# Mutating a nanobody against a thermonuclease family protein

The target is a thermonuclease family protein from Methylotenera sp.

Target sequence: MKIHSNPILLVAFLSLLATSTAQAFTVEVRRVHDGDTIQVLSDTLPMPLANMAVRLRGIDTPELAGKCPAEKAKAKLATAYLKGLVKQGDVLTLNNPKWDKYGGRIDADVTWRDVDLAQAMIAAGYAVPYFGKGAKNDWCAP

Starting nanobody, numbered sequentially along the chain: QVQLVESGGGLVQVGGSLRLSCVVSGSVSNILSMGWYRQAPGKRREMVADILINGVTIYAGSVKGRFTISRDNAKKTSYLQMNNVKPEDTGVYYCRLVLSTPYWGQGTQVTVSS

This is the structural model for those sequences.
């Protein structure tokens, strides 16, 4: 009994790998909201979609509405630092942007003048690395 | 190799003044900010002042109005002018430089005596 070899199965295993290209998008700074969120304007999207908030991927920063006075104070400093780096009208490059749940916000790797803003916030001591898993930093700890 | 050297620390009376200096040695470009931190015994290191690449200054609430940060880009030097010092200003003061990563000095002691 001869087993029939099917050459189509060999061709199927040699199928092309799909390649995807990462898209880099530029946006204009409207204002800094807090230490990890920037309000921006897109020149390529129609209103109201042109107005968006961009969150710096990979960091946790203290919250302006934080649980304690120490966190609130740290949040004001973090916000002031980011405001001192980027100004209204500055151009940001968004790398690997992803829509982050429930509207109005984009997670991205954000570059300003070849500076990774998330890394700048970590280096300045206003953020810690955080990728969405585990407990967030306790900004109220002494 | 980048190195930071603080100077100007020492003993100062309550209500007095002191000026700290931080000199950056080595070849550096694209400095995002220069700043000062301090650490008192038994406490965490805390931010005191920052001066950013665009000249914007940031101060901790406890020192605002009393301390002034400045820089001289030609000398690659940051200054912290400390006026009307209080006992709670006692601690080791560290210079910090931010490029892609932070660089720290070794610290200089400031002691406020009555």
């Amino acid at each position: 009994m001869k087993i029939h070899s099917n050459p189509i199965l060999l061709v199927a295993f040699l199928s092309l790998l799909a390649t995807s290209t990462a898209q880099a998008f530029t946006v204009e700074v409207r204002r800094v909201h807090d230490g990890d969120t920037i309000q921006v304007l897109s020149d390529t999207l129609p209103m109201p979609l042109a107005n968006m908030a961009v969150r710096l991927r990979g960091i946790d920063t203290p919250e302006l509405a934080g649980k304690c006075p120490a966190e609130k104070a740290k949040a004001k400093l973090a916000t002031a630092y980011l405001k001192g780096l980027v100004k209204q009208g500055d151009v940001l490059t968004l790398n690997n942007p992803k829509w982050d749940k429930y509207g109005g916000r984009i997670d991205a790797d954000v570059t300003w003048r070849d500076v990774d803003l998330a890394q700048a916030m970590i280096a300045a001591g206003y953020a810690v690395p955080y990728f969405g898993k585990g407990a967030k930093n306790d900004w109220c700890a002494p | 190799q980048v190195q930071l050297v603080e100077s100007g620390g020492g003993l100062v009376q309550v209500g007095g003044s002191l000026r700290l200096s931080c000199v950056v040695s080595g070849s550096v470009s694209n400095i995002l900010s220069m700043g000062w931190y301090r650490q008192a015994p038994g406490k965490r290191r805390e931010m005191v002042a920052d001066i950013l690449i665009n000249g914007v200054t940031i101060y901790a609430g406890s020192v605002k109005g009393r301390f002034t940060i400045s820089r001289d880009n030609a000398k690659k030097t940051s200054y912290l002018q400390m006026n009307n010092v209080k006992p709670e200003d006692t601690g080791v003061y560290y210079c910090r430089l931010v490029l892609s990563t932070p660089y720290w000095g070794q610290g200089t002691q400031v002691t406020v005596s009555s």

All structures and changes in binding described here are computational predictions, not experimental observations.

## CDR2 position 52 and accompanying sites

Trial 1 combines L52N and S100M. The binder's Leu52, in CDR2, rests against target Tyr81, Gly84 and Leu85, while its Ser100, in CDR3, grazes target Ala123. Predicted binding is much weaker than for the starting nanobody, which remains the working design. The model cannot place the variant reliably. A polar amide may suit this largely nonpolar helical patch poorly, but the two mutations are not tested separately.

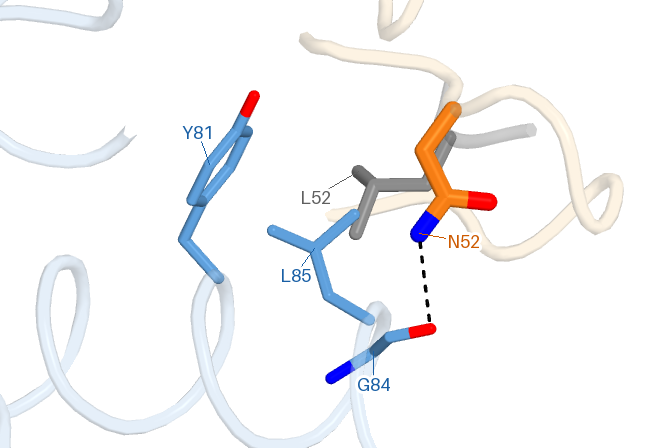
L52N beside target Tyr81, Gly84 and Leu85, with the old side chain gray, the new one orange and target residues blue. These views use one predicted model apiece and draw its polar contacts as dashes; the text counts only contacts that most of the models share.

Trial 2 pairs L52N with N30D, which alters a CDR1 asparagine that has no consistent target contact. Predicted affinity decreases. The binder's Asp30 stays out of the interface, and its Asn52 trades the leucine's packing for a hydrogen bond to the backbone of target Gly84. Binder Asn54 gains a bond to the backbone of target Leu85, but binder Asp50 loses its bond to target Tyr126. The new polar contacts apparently do not repay these losses, although N30D could also contribute.

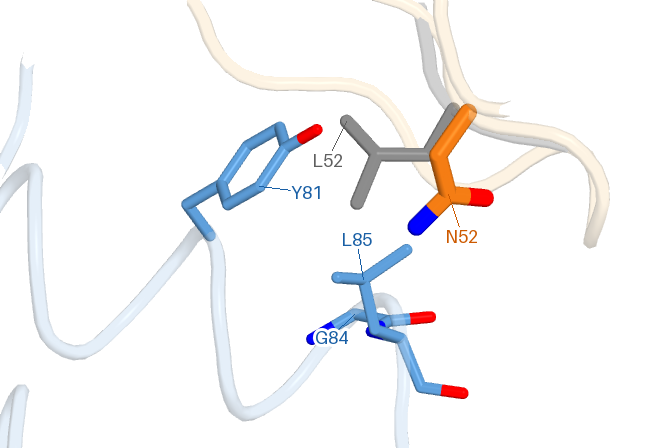
L52N with target Tyr81, Gly84 and Leu85.

Trial 3 introduces L52W and R96S. The binder's Arg96, in CDR3, lies against target Ala124 and hydrogen-bonds to its backbone. The modelled interface deteriorates sharply, and no dependable binding arrangement emerges. Tryptophan may be too large for the leucine's place, though its effect cannot be separated from that of R96S.

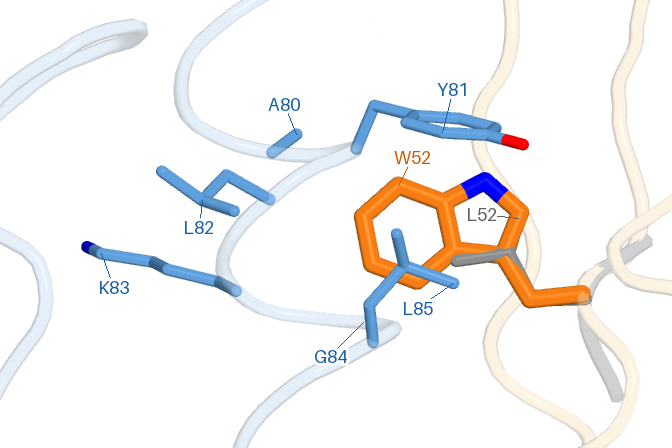
L52W laid onto the earlier design's pose, with target residues Ala80 through Leu85.

Trial 4 makes L52Y alone, again replacing the leucine that covers target Tyr81, Gly84 and Leu85. By the model, this variant is far less likely to bind. Its position on the target is uncertain, but a plausible reading is that a rigid aromatic ring fits against this helix less readily than a compact aliphatic chain. The working design keeps Leu52.

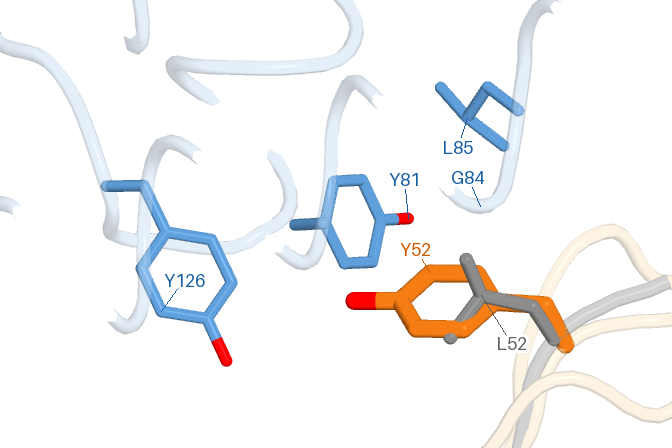
L52Y laid onto the earlier design's pose, with target Tyr81, Gly84, Leu85 and Tyr126.

## CDR3 and CDR1 position 33

Trial 5 tests P102A at a CDR3 proline that sits against target Ala123. Predicted binding is stronger, and the mutation joins the working design. The new alanine touches the same target residue, so the contacts do not explain the gain. Removing proline's backbone constraint may let the loop settle more comfortably.

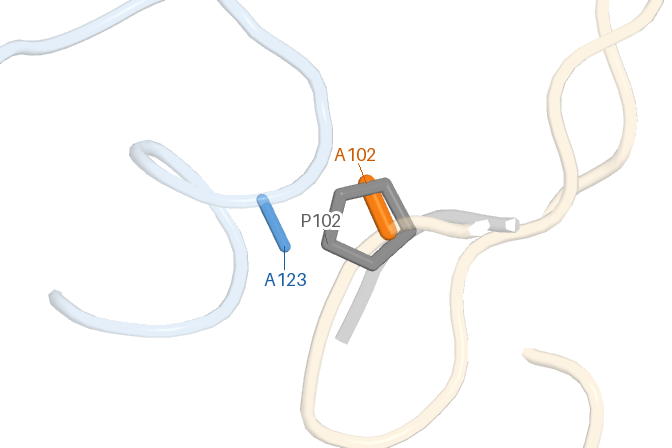
P102A beside target Ala123.

Trial 6 makes T101W at the neighboring binder threonine, which only brushes target Ala123. Predicted affinity is essentially unchanged, and the mutation is not kept. Tryptophan makes the same marginal contact, suggesting that its large ring finds little target surface to cover.

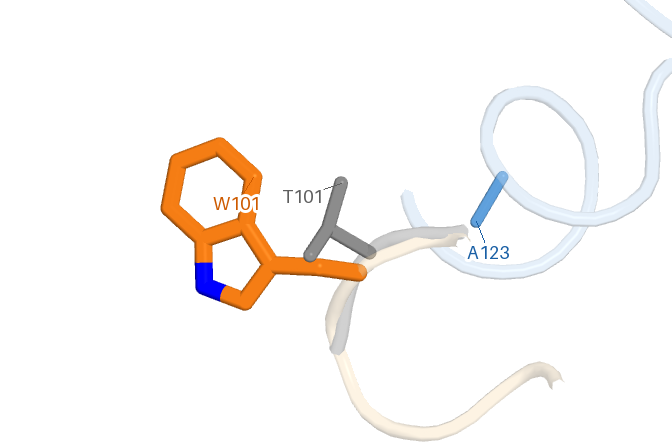
T101W beside target Ala123.

Trial 7 introduces S33R in CDR1, where the binder's serine lies against target Tyr81 and hydrogen-bonds to it. The mutation is expected to hurt binding greatly. The model finds no convincing placement for the variant. A long, charged side chain probably cannot reproduce the close polar contact of a small hydroxyl.

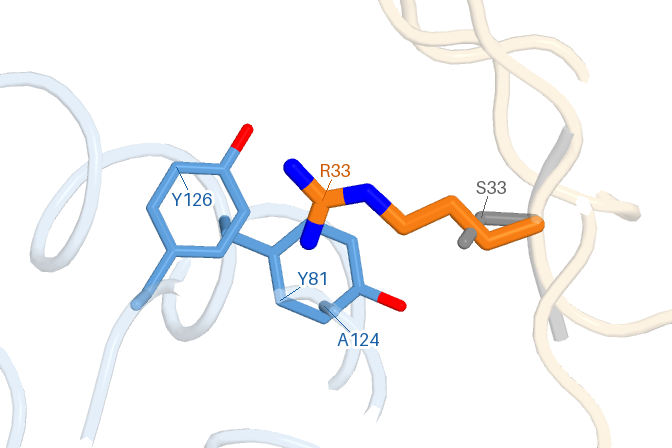
S33R laid onto the earlier design's pose, with target Tyr81, Ala124 and Tyr126.

Trial 8 uses R96A to shorten the binder arginine that touches target Ala124 and bonds to its backbone. Predicted binding stays about the same, and the working design retains Arg96. The alanine has no persistent target contact. The arginine's interactions therefore seem to bring little net benefit, perhaps because ordering and partly desolvating it offsets them.

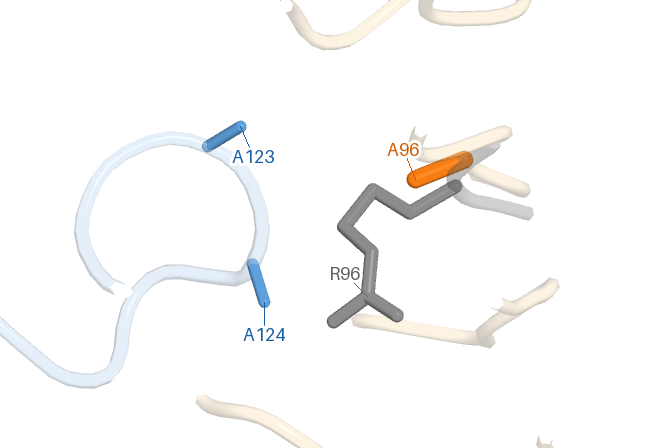
R96A with target Ala123 and Ala124.

Trial 9 tests S100H at the binder serine that skims target Ala123. The modelled interface neither improves nor deteriorates appreciably, so the serine stays. Histidine makes only glancing contact with target Gln119 and Ala123, consistent with a position on the rim of the interface.

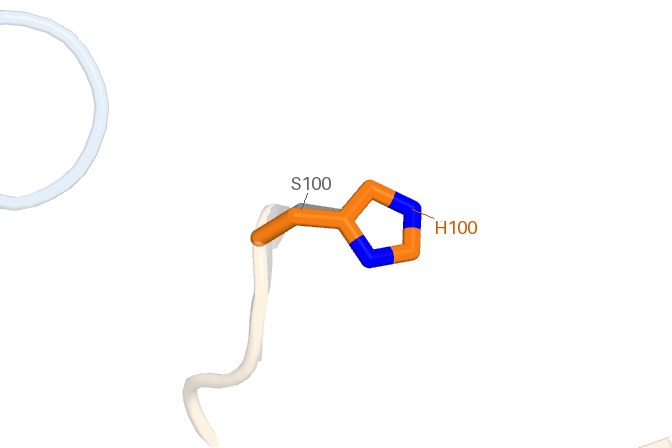
S100H, with no target residue near enough to be drawn.

Trial 10 makes S33G, removing the binder side chain that hydrogen-bonds to target Tyr81. Predicted affinity decreases steeply, and the variant has no reliable docked position. Glycine cannot crowd the target, so excess bulk is not the only way to disturb this site. The missing hydroxyl or a more flexible loop may be responsible.

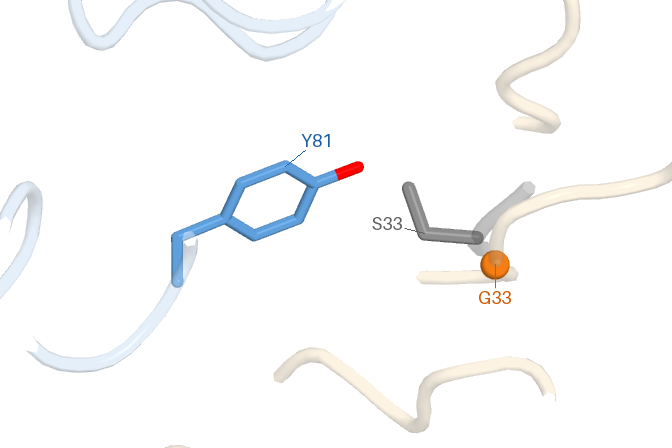
S33G beside target Tyr81.

Trial 11 introduces R96K, keeping the positive charge of the binder arginine that bonds to the backbone of target Ala124. The modelled interface improves, and Lys96 enters the working design alongside Ala102. The lysine still lies against target Ala124 and now hydrogen-bonds to the backbones of both Ala123 and Ala124. Its compact ammonium group may suit the carbonyls at this helix end better than arginine's broad guanidinium, giving a net benefit that neither arginine nor alanine provides.

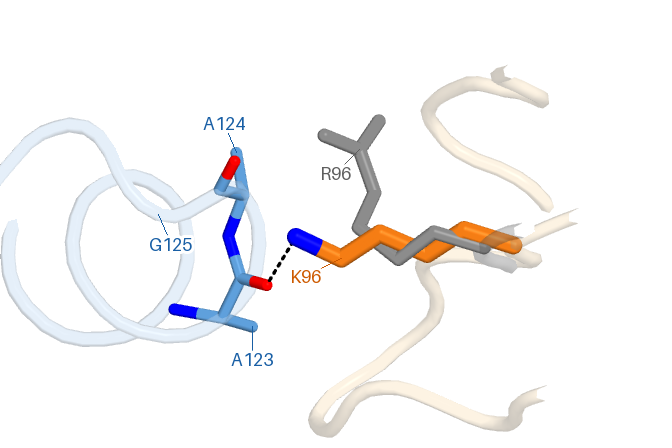
R96K with target Ala123, Ala124 and Gly125.

## The CDR2 face on the target helix

Trial 12 combines L52I and I58L. The binder's Leu52 contacts target Tyr81, Gly84 and Leu85, and its Ile58 contacts target Ala80 and Tyr81. The pair is expected to help binding, and both mutations are carried forward.

Binder Ile52 touches target Tyr81 and Gly84, while binder Leu58 keeps its predecessor's partners. Target Leu85 now meets binder Ile53, and binder Asn54 rests on target Gly84 instead of bonding to its backbone. Altered branching seems to adjust the fit of CDR2 while preserving its hydrophobic character, but neither mutation can be credited alone.

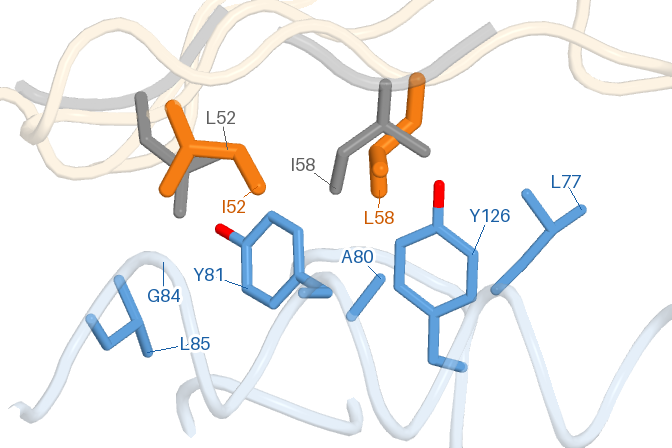
L52I and I58L with target Leu77, Ala80, Tyr81, Gly84, Leu85 and Tyr126.

## CDR1 with CDR2 position 53 and the CDR3 rim

Trial 13 pairs S33W with I53Y, replacing the binder serine bonded to target Tyr81 and the binder isoleucine against target Leu85. Predicted binding is far weaker than for the working design. No trustworthy complex emerges. Two added aromatic rings may crowd the interface, although the earlier mutations of binder Ser33 suggest that losing the serine could be enough.

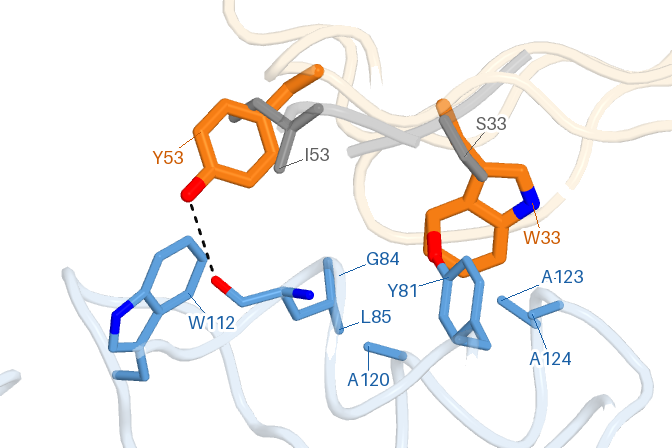
S33W and I53Y laid onto the earlier design's pose, with target residues including Tyr81, Leu85, Trp112 and Ala124.

Trial 14 makes L32G in CDR1, where the working design's leucine nestles against target Leu85 and Val115. The variant is much less likely to bind, by the model, and its placement is unresolved. Glycine presumably gives up the hydrophobic contact spanning these target residues and may also loosen the loop.

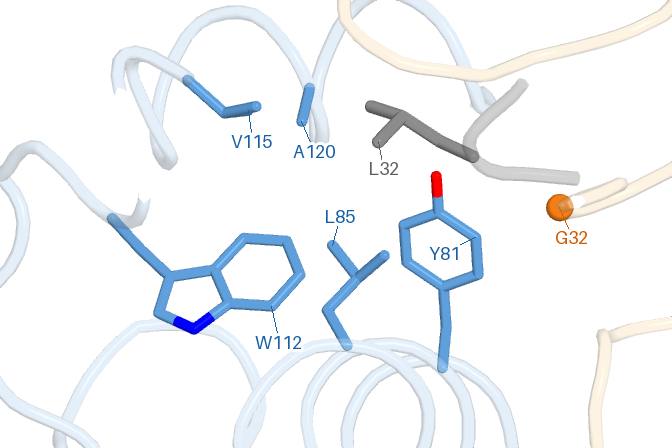
L32G laid onto the earlier design's pose, with target Tyr81, Leu85, Trp112, Val115 and Ala120.

Trial 15 tests S100A at the binder serine that lightly touches target Ala123. Predicted affinity holds roughly level, and the mutation is not adopted. Like histidine, alanine only grazes target Gln119 and Ala123, so the serine's hydroxyl appears dispensable here.

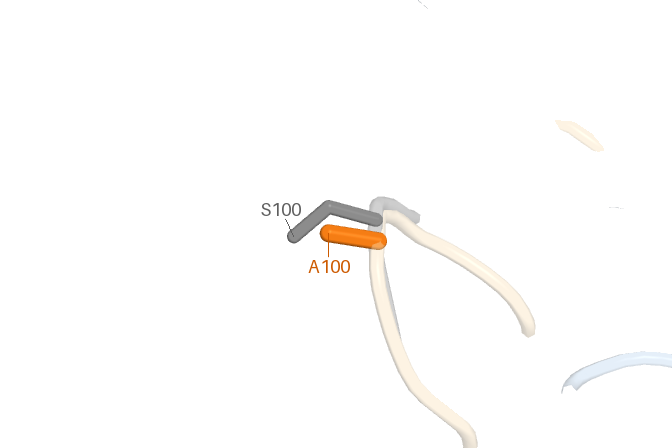
S100A, with no target residue near enough to be drawn.

Trial 16 introduces S33A, removing only the hydroxyl from the binder serine that bonds to target Tyr81. The modelled interface deteriorates greatly, and the serine is retained. Alanine still lies against target Tyr81 but cannot make the hydrogen bond, and a restored bond from binder Asn54 to the backbone of target Gly84 does not compensate. The hydroxyl is the likely requirement, since every replacement tried at this position lacks it.

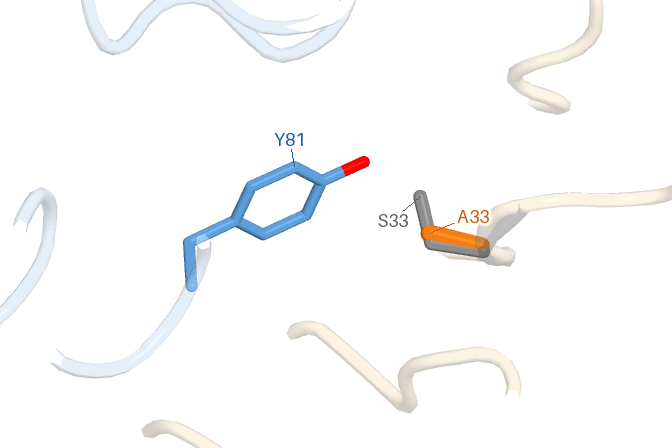
S33A beside target Tyr81.

## The interface as a whole

The best design comes from trial 12 and carries L52I, I58L, R96K and P102A. Its predicted binding is much stronger than that of the starting nanobody, and the model is confident in its interface.

Final sequence: QVQLVESGGGLVQVGGSLRLSCVVSGSVSNILSMGWYRQAPGKRREMVADIIINGVTLYAGSVKGRFTISRDNAKKTSYLQMNNVKPEDTGVYYCKLVLSTAYWGQGTQVTVSS

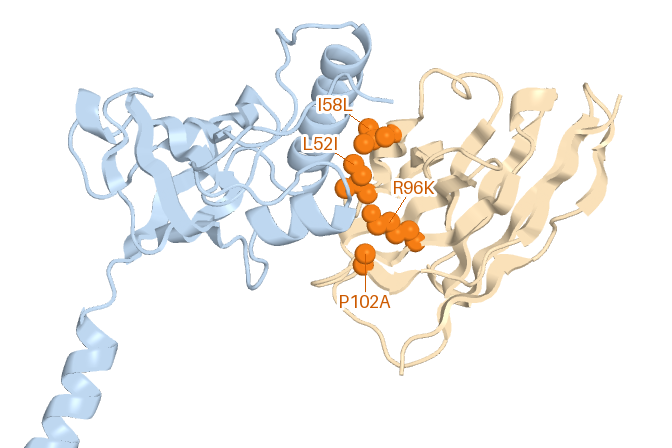
The final complex, with the target pale blue, the binder pale orange and the side chains that differ from the start shown as orange spheres.

The predictions favor a binder that covers the target helix around Tyr81 with medium-sized aliphatic side chains. Binder Ile52, Ile53 and Leu58 do this, and binder Leu32 extends the cover to target Val115. Binder position 33 favors serine, which hydrogen-bonds to target Tyr81. At target Ala123 and Ala124, the model prefers binder Lys96 for backbone hydrogen bonds and alanine over proline at binder position 102.

The final interface also includes hydrogen bonds from binder Tyr37 to the backbone of target Ala124 and from binder Asp50 to target Tyr126, with binder Val98 against target Ala123 and Ala124. No trial tests these binder positions.

Single mutations at binder positions 100 and 101 make little predicted difference. The predictions argue against replacing the binder's Ser33, reducing its Leu32 to glycine, or putting an aromatic residue, and probably asparagine, at its position 52.